# Designing a minibinder against a DarT domain-containing protein

The target is a DarT domain-containing protein.

Target sequence: MHPKSNTLFHFTKSSDTLKCVLKSGFWPRYCPEDVSWVGYEEFDYIAYPMVCFCEIPLSRLTEHVGFYGSFGLGLTREWAAKNALNPVFYTSPGSPMATSFKSFNELANRAVKPVSTELKILMRSYLSFSKPTAGTMIIDSKPIEKAFYQESEWRYVAQGDGVRQYLLAQEFSDSEIRDGHNKVTYERCLLKFTPADIKYIFVREDSDIPDIVNFIQTELDAYPGADLKILMSRVTSLESIRQDL

Starting binder sequence: GKEEVKKELTKKFEDTFEMVKPYMKEGQIIYFLVTPIDPEYDNIYLLGPAIKQNGKFRVSYIIVEQ

Predicted structure:
Amino acid sequence: MHPKSNTLFHFTKSSDTLKCVLKSGFWPRYCPEDVSWVGYEEFDYIAYPMVCFCEIPLSRLTEHVGFYGSFGLGLTREWAAKNALNPVFYTSPGSPMATSFKSFNELANRAVKPVSTELKILMRSYLSFSKPTAGTMIIDSKPIEKAFYQESEWRYVAQGDGVRQYLLAQEFSDSEIRDGHNKVTYERCLLKFTPADIKYIFVREDSDIPDIVNFIQTELDAYPGADLKILMSRVTSLESIRQDL
Amino acid sequence: GKEEVKKELTKKFEDTFEMVKPYMKEGQIIYFLVTPIDPEYDNIYLLGPAIKQNGKFRVSYIIVEQ
Repeated sequence: MHPKSNTLFHFTKSSDTLKCVLKSGFWPRYCPEDVSWVGYEEFDYIAYPMVCFCEIPLSRLTEHVGFYGSFGLGLTREWAAKNALNPVFYTSPGSPMATSFKSFNELANRAVKPVSTELKILMRSYLSFSKPTAGTMIIDSKPIEKAFYQESEWRYVAQGDGVRQYLLAQEFSDSEIRDGHNKVTYERCLLKFTPADIKYIFVREDSDIPDIVNFIQTELDAYPGADLKILMSRVTSLESIRQDL
Repeated sequence: GKEEVKKELTKKFEDTFEMVKPYMKEGQIIYFLVTPIDPEYDNIYLLGPAIKQNGKFRVSYIIVEQ
């Protein structure tokens, strides 16, 4: 029997970023996603305002720390459902499912009448939750076959009035445009949680624990004291877990 | 600073792609991830697919700043 997971993990590389997330929530910045697997001729990247999580068993967490960073949060499945997070749809490269986005675009371009804005938004929403099952990567000159579906990714994709659904690569590469749109998602789209939504707080090593505990006590003091005591009990180091896993 | 890092990433990508290019098969997509040497700038990285199509190469990359 394989281990089950009901926990969504998000990791970052610094204690300071973890503190910002604990205080203010997750900031859905525009993140370029590769869409070359669809087969569009015009572009290979679309940037979506999103926050990504991995739903994997705790026993697999340490094997992936190098890619994610050593500071992180584990959030409940119930919180994910309440906040409209969705699992990524993994499509086999080259399959009809994977190329359906290209087919839609071709049909829309050939239409005598313009395709409705609502239909375009809907199709791009589905695309923003879609990934191939696997791919060939080269990471700093090292080739690797990556099974993307093994990350069991979930996404929060920000939506709302004044929030651009996506940025093209050209727009994303322009720091003024990118930072302006990121500011809008900071102001309108922060992905919030409470202490009760957190199952785990991870730090790199035991010596990081007092600083995070102090931060919880001083900067999150608007929450009930009992909730903060439970939250502090969920702080653990990856150093400690690695020794027992 | 940042501009020197972006030049580093672009140069590393170009060098790596030229080494990989002879081994790419028709229709193949390879995804590149290039990170900076200086860990102070680990929030800046390059992503890029290279695609071999009809005997030609299409390369698109983007530099991400988080």

All structures and effects on binding described here come from a prediction model, so they are plausible estimates rather than measurements.

## The binder's strands and neighbouring helix

The first variant is Y31I/V64L. In strand 1, binder Tyr31 pairs its backbone with target Thr136 and Ile138, hydrogen-bonds to Asp34 and touches Gly135 and Met137. In strand 3, binder Val64 rests against target Pro32 and Phe172. The pair is predicted to impair binding, so the starting design remains the baseline, the best design so far. The model finds no reliable placement for this variant. Losing the ring and its hydroxyl may matter, but the two mutations cannot be separated.

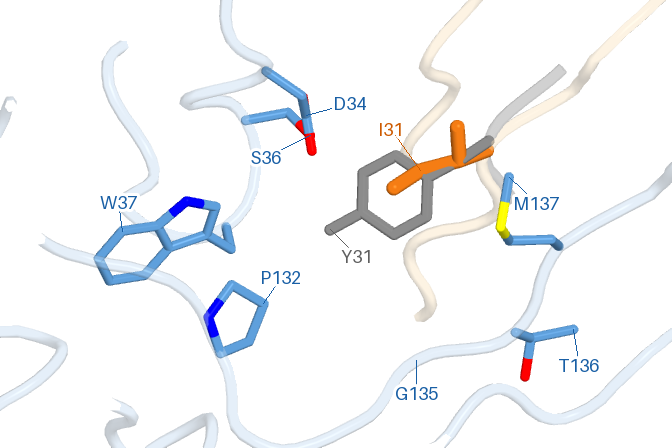
Y31I near target Asp34, Gly135 and Met137, with the old side chain gray, the new one orange and target residues blue. These views use one predicted model apiece and draw its polar contacts as dashes; some don't hold up in repeat predictions, and the text doesn't count them.

L33Y/R58T alters binder Leu33, which touches target Ile139 and pairs with the backbone of Ile138 and Asp140, and binder Arg58, which forms a salt bridge with target Asp44. The calculation disfavors it. No dependable complex emerges; threonine cannot supply the positive charge, and tyrosine may crowd the paired strands.

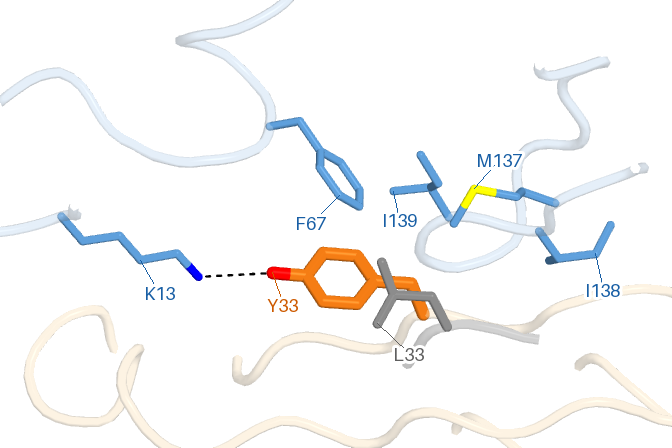
L33Y beside target Phe67, Ile138 and Ile139.

In T16N/Q28Y/V34Y, the binder's helix residue Thr16 starts out hydrogen-bonded to target Ser141, while binder Gln28 and Val34 only graze target Thr136 and Asp140, respectively. The predicted effect is strongly negative. The binding geometry is uncertain, so contacts cannot tell us which mutation is responsible.

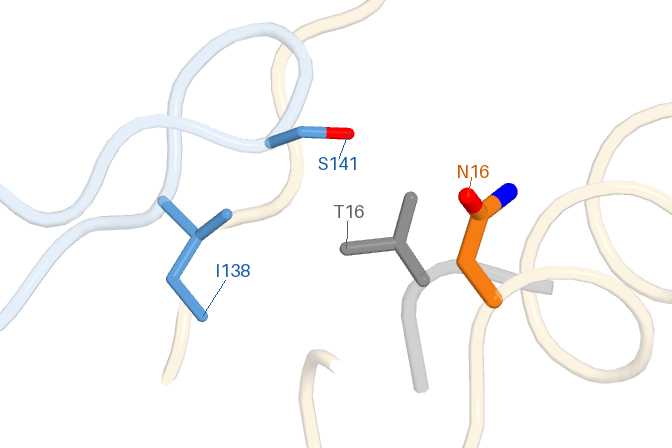
T16N, overlaid on the baseline pose, with target Ile138 and Ser141.

## Around target Tyr45

L47Q replaces a leucine in binder strand 2 that has no consistent contact with the target. This mutation is predicted to be advantageous and joins the baseline. Binder Gln47 makes a backbone hydrogen bond to target Tyr45, and binder Asp42 makes one to target Lys13. Meanwhile, binder Tyr31 loses its bond to target Asp34, and binder Val64 leaves target Pro32. Since the new bonds use the backbone, glutamine probably helps indirectly, by changing how the strand settles.

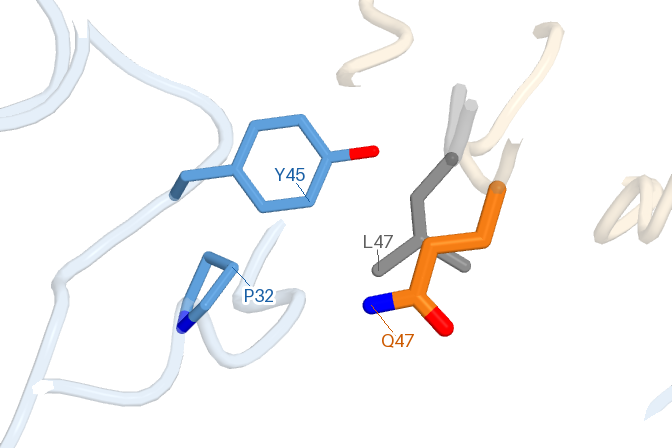
L47Q with target Pro32 and Tyr45.

Q28R/Q47V exchanges two binder glutamines: Gln28, at the fringe of target Thr136, and Gln47, with its backbone bond to target Tyr45. By the model, this variant is much less likely to bind. It has no well-defined docking position, and either the added charge or the branched, nonpolar valine could be responsible.

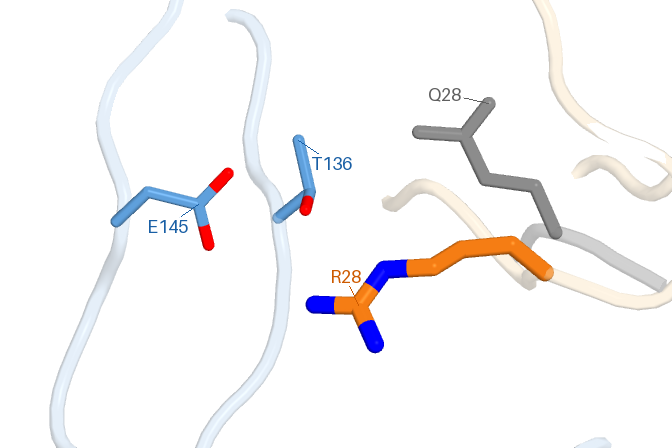
Q28R, superimposed on the baseline pose, near target Thr136 and Glu145.

S60Y enlarges binder Ser60, a strand 3 residue that lies against target Asp44 and Tyr45 and hydrogen-bonds to both, reaching Tyr45 through its backbone. The mutation is predicted to be severely damaging. The model cannot place the binder with confidence, and a likely explanation is that a space suited to serine cannot hold an aromatic ring.

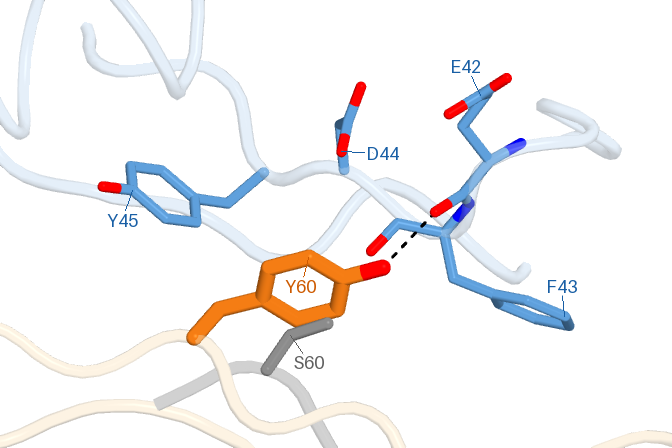
S60Y alongside target Glu42, Phe43, Asp44 and Tyr45.

## Around target Ile138 and Asp34

V20Y/I30L/V34T changes two binder residues that lean on target Ile138: Val20 in the helix and Ile30 in strand 1, which also meets target Thr136. Binder Val34 only brushes target Asp140. The calculation strongly disfavors the combination. With no trustworthy complex to inspect, we cannot assign the loss to any one mutation.

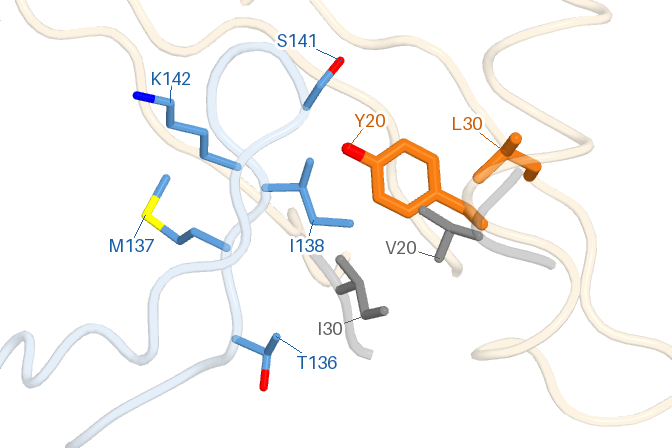
V20Y and I30L, overlaid on the baseline pose, near target Thr136, Ile138 and Ser141.

V20Y/Y31W/P49T again replaces binder Val20 beside target Ile138. Binder Tyr31 currently touches target Asp34, Gly135, Met137 and Phe148, and binder Pro49, in strand 2, touches target Asp34, Ser36 and Tyr45. The variant is predicted to improve binding, and all three mutations are carried forward.

Binder Tyr20 spans target Ile138 and Pro143 and hydrogen-bonds to the backbone of Ser141. Binder Trp31 keeps the strand pairing, reaches target Pro132 and hydrogen-bonds to Asp34. Binder Thr49 bonds to target Asp34 and Tyr45; unlike proline, threonine offers both a hydroxyl and a backbone NH. Among other shifts, binder Ile29 meets target Trp37, and binder Ser60 loses its bond to target Asp44. Each mutation plausibly contributes, though this variant isolates none.

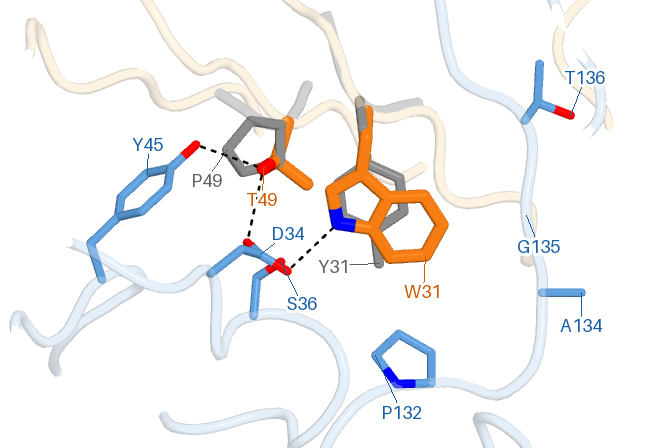
Y31W and P49T with target Asp34, Ser36, Tyr45 and Pro132.

Y20L/I62V shrinks binder Tyr20, which contacts target Ile138, Ser141 and Pro143, and binder Ile62, which sits in strand 3 among target Pro32, Tyr45, Ala169 and Phe172. The predicted effect is negative. Binder Leu20 retains only target Ile138, binder Val62 no longer reaches target Ala169, and binder Thr49 loses its backbone bond to target Tyr45. Reduced reach at either mutated site could explain the result.

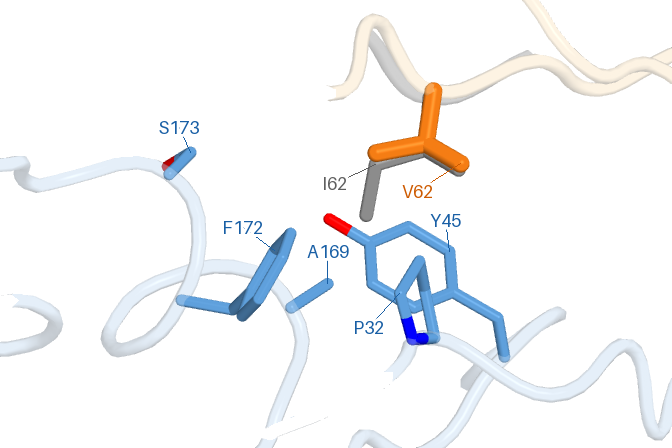
I62V among target Pro32, Tyr45, Ala169 and Phe172.

W31Y restores the binder's original tyrosine in place of the tryptophan that bonds to target Asp34 and covers Pro132, Gly135 and Phe148. This reversion is less likely to bind, by the model. Tyrosine preserves the backbone pairing and touches target Met137, but loses Pro132 and the hydrogen bond to Asp34. Here the value of binder Trp31 is isolated: its larger ring probably fits this surface better while presenting an NH to the carboxylate.

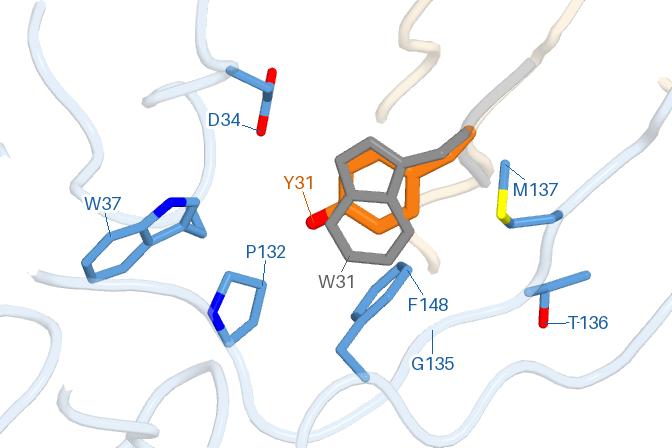
W31Y with target Asp34, Pro132, Met137 and Phe148.

## The interface rim and the target's Asp140 loop

Y61F removes the hydroxyl from binder Tyr61, a strand 3 residue in marginal contact with target Tyr45. It is predicted to be tolerated, with no clear gain, and the baseline keeps tyrosine. Phenylalanine makes the same glancing contact, suggesting that the hydroxyl adds little.

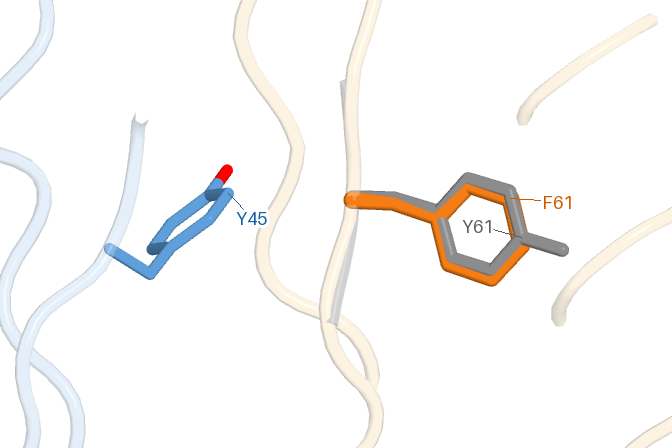
Y61F next to target Tyr45.

Y20G/T35R/I51H involves three binder sites. Tyr20 covers target Ile138 and Pro143, the loop residue Thr35 holds target Asp140 through backbone and side-chain hydrogen bonds, and Ile51 in strand 2 rests on target Ser36. Binding is predicted to be greatly impaired. No convincing arrangement is found. Glycine removes the ring and may weaken the helix, while arginine may fit poorly despite its complementary charge, but the individual effects are unknown.

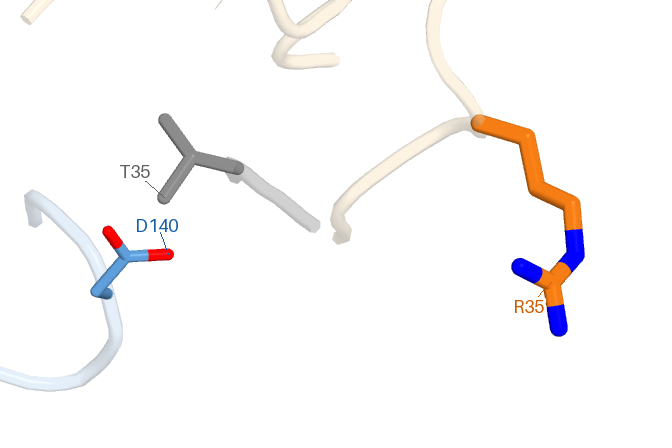
T35R, laid over the baseline pose, with target Asp140.

K12Y puts a ring on the binder helix where Lys12 scarcely reaches target Asp140. The predicted effect is about neutral, and lysine stays. Binder Tyr12 lies against target Asp140 and hydrogen-bonds to its backbone and to Ser141. Extra contacts therefore need not bring a gain, perhaps because bonds to this polar loop merely replace bonds to water.

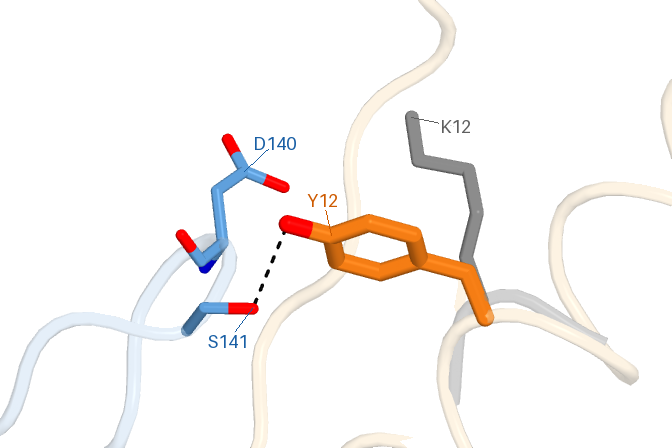
K12Y beside target Asp140 and Ser141.

T16I/I30L replaces binder Thr16, hydrogen-bonded to target Ser141, and binder Ile30, in contact with target Thr136 and Ile138. The calculation favors the pair, which becomes the baseline. Binder Ile16 nestles against target Asp140 and Ser141, while binder Leu30 keeps only target Thr136. Binder Lys12 gains a salt bridge to target Asp140, and binder Trp31 now touches target Met137. Better seating of the helix against the loop is a plausible reason, though neither mutation is tested alone. Like V20Y, I30L appears in both a disfavored and a favored combination.

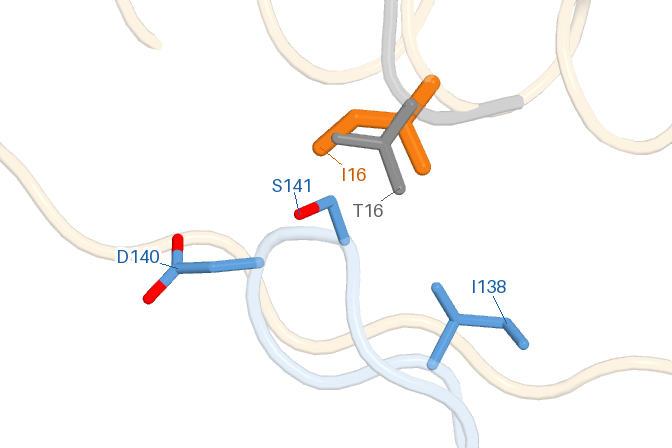
T16I with target Ile138, Asp140 and Ser141.

## Side chains across the binder's sheet

Q47V, now on its own, replaces the binder glutamine whose backbone bonds to target Tyr45. It is predicted to be highly damaging. Valine keeps that bond, so the contacts do not explain the loss. Because the model prefers glutamine to both leucine and valine, the site may suit a flexible polar side chain.

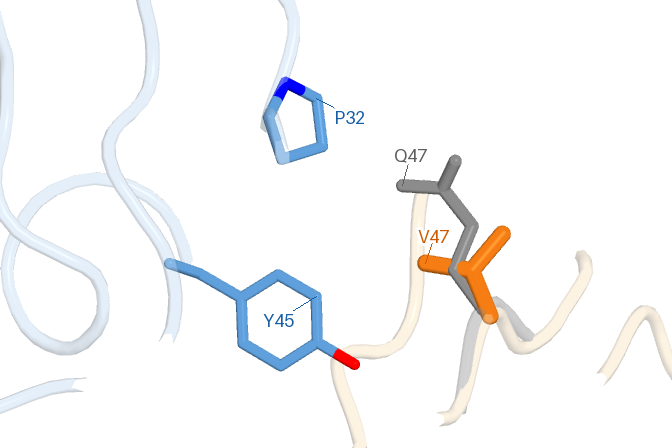
Q47V near target Pro32 and Tyr45.

L30H/E65I changes binder Leu30, which rests on target Thr136, and binder Glu65 in strand 3, which forms a salt bridge with target Arg178. The model rates this variant far less likely to bind. Binder His30 touches target Thr136 and Ile138, whereas binder Ile65 hardly meets target Arg178. The cost could come from the lost charge pair, from a polar ring against nonpolar target Ile138, or from both.

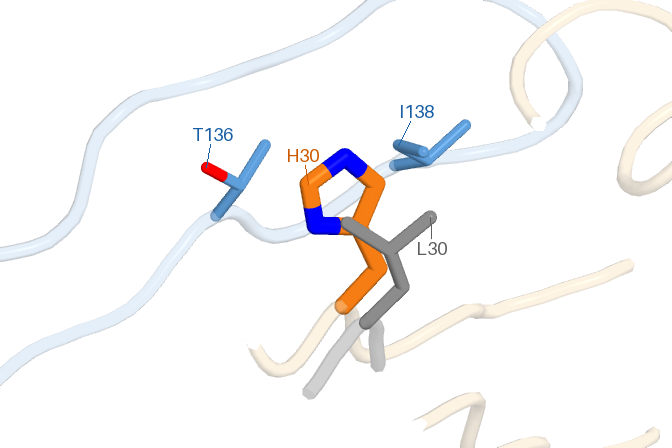
L30H beside target Thr136 and Ile138.

I51V shortens binder Ile51, which lies against target Ser36. Predicted binding is essentially unchanged, and the baseline retains isoleucine. Valine only skims the serine, and binder Arg58 loses a hydrogen bond to the backbone of target Tyr40, so neither contact appears decisive.

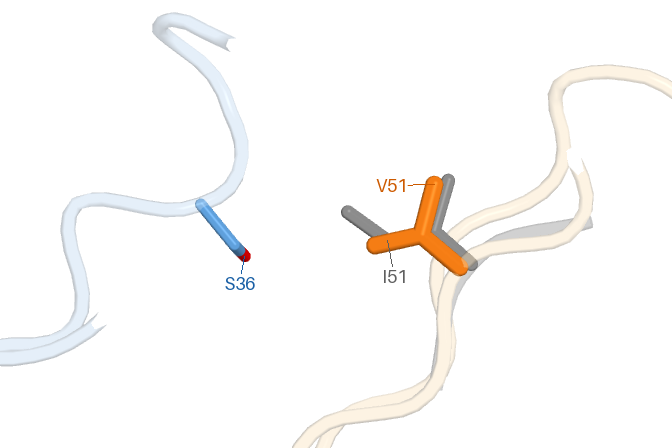
I51V with target Ser36.

## What this target wants from a binder

The best design overall carries T16I/V20Y/I30L/Y31W/L47Q/P49T. The calculation favors it greatly over the start and models its interface with confidence.

Final binder sequence: GKEEVKKELTKKFEDIFEMYKPYMKEGQILWFLVTPIDPEYDNIYLQGTAIKQNGKFRVSYIIVEQ

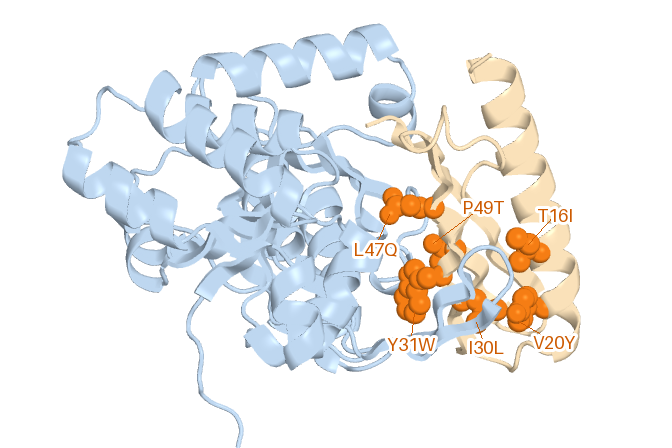
The whole final complex, with the target pale blue, the binder pale orange and side chains that differ from the start as orange spheres.

The predictions favor a binder whose strand 1 pairs, through positions 31 and 33, with the backbone of target Thr136, Ile138 and Asp140. At binder position 31, they prefer tryptophan, which combines broad packing with a hydrogen bond to target Asp34. At binder position 47, they prefer glutamine to leucine or valine. Both preferences rest on single mutations.

Evidence from combined mutations supports tyrosine at binder position 20 over target Ile138 and Pro143, threonine at 49 between target Asp34 and Tyr45, and aliphatic residues at 16 and 30. The favored design also keeps binder Ile62 in the nonpolar patch around target Phe172 and binder Thr35 bonded to target Asp140. Its charges are complementary: binder Lys12, Arg58 and Glu65 face target Asp140, Asp44 and Arg178, respectively.

The model argues most directly against a bulky ring at binder position 60 and valine at 47. It also disfavors combinations that shrink binder positions 20, 31 or 62, or remove the charge at 58 or 65. Binder positions 12, 51 and 61 accept the substitutions tried, with little predicted gain or loss.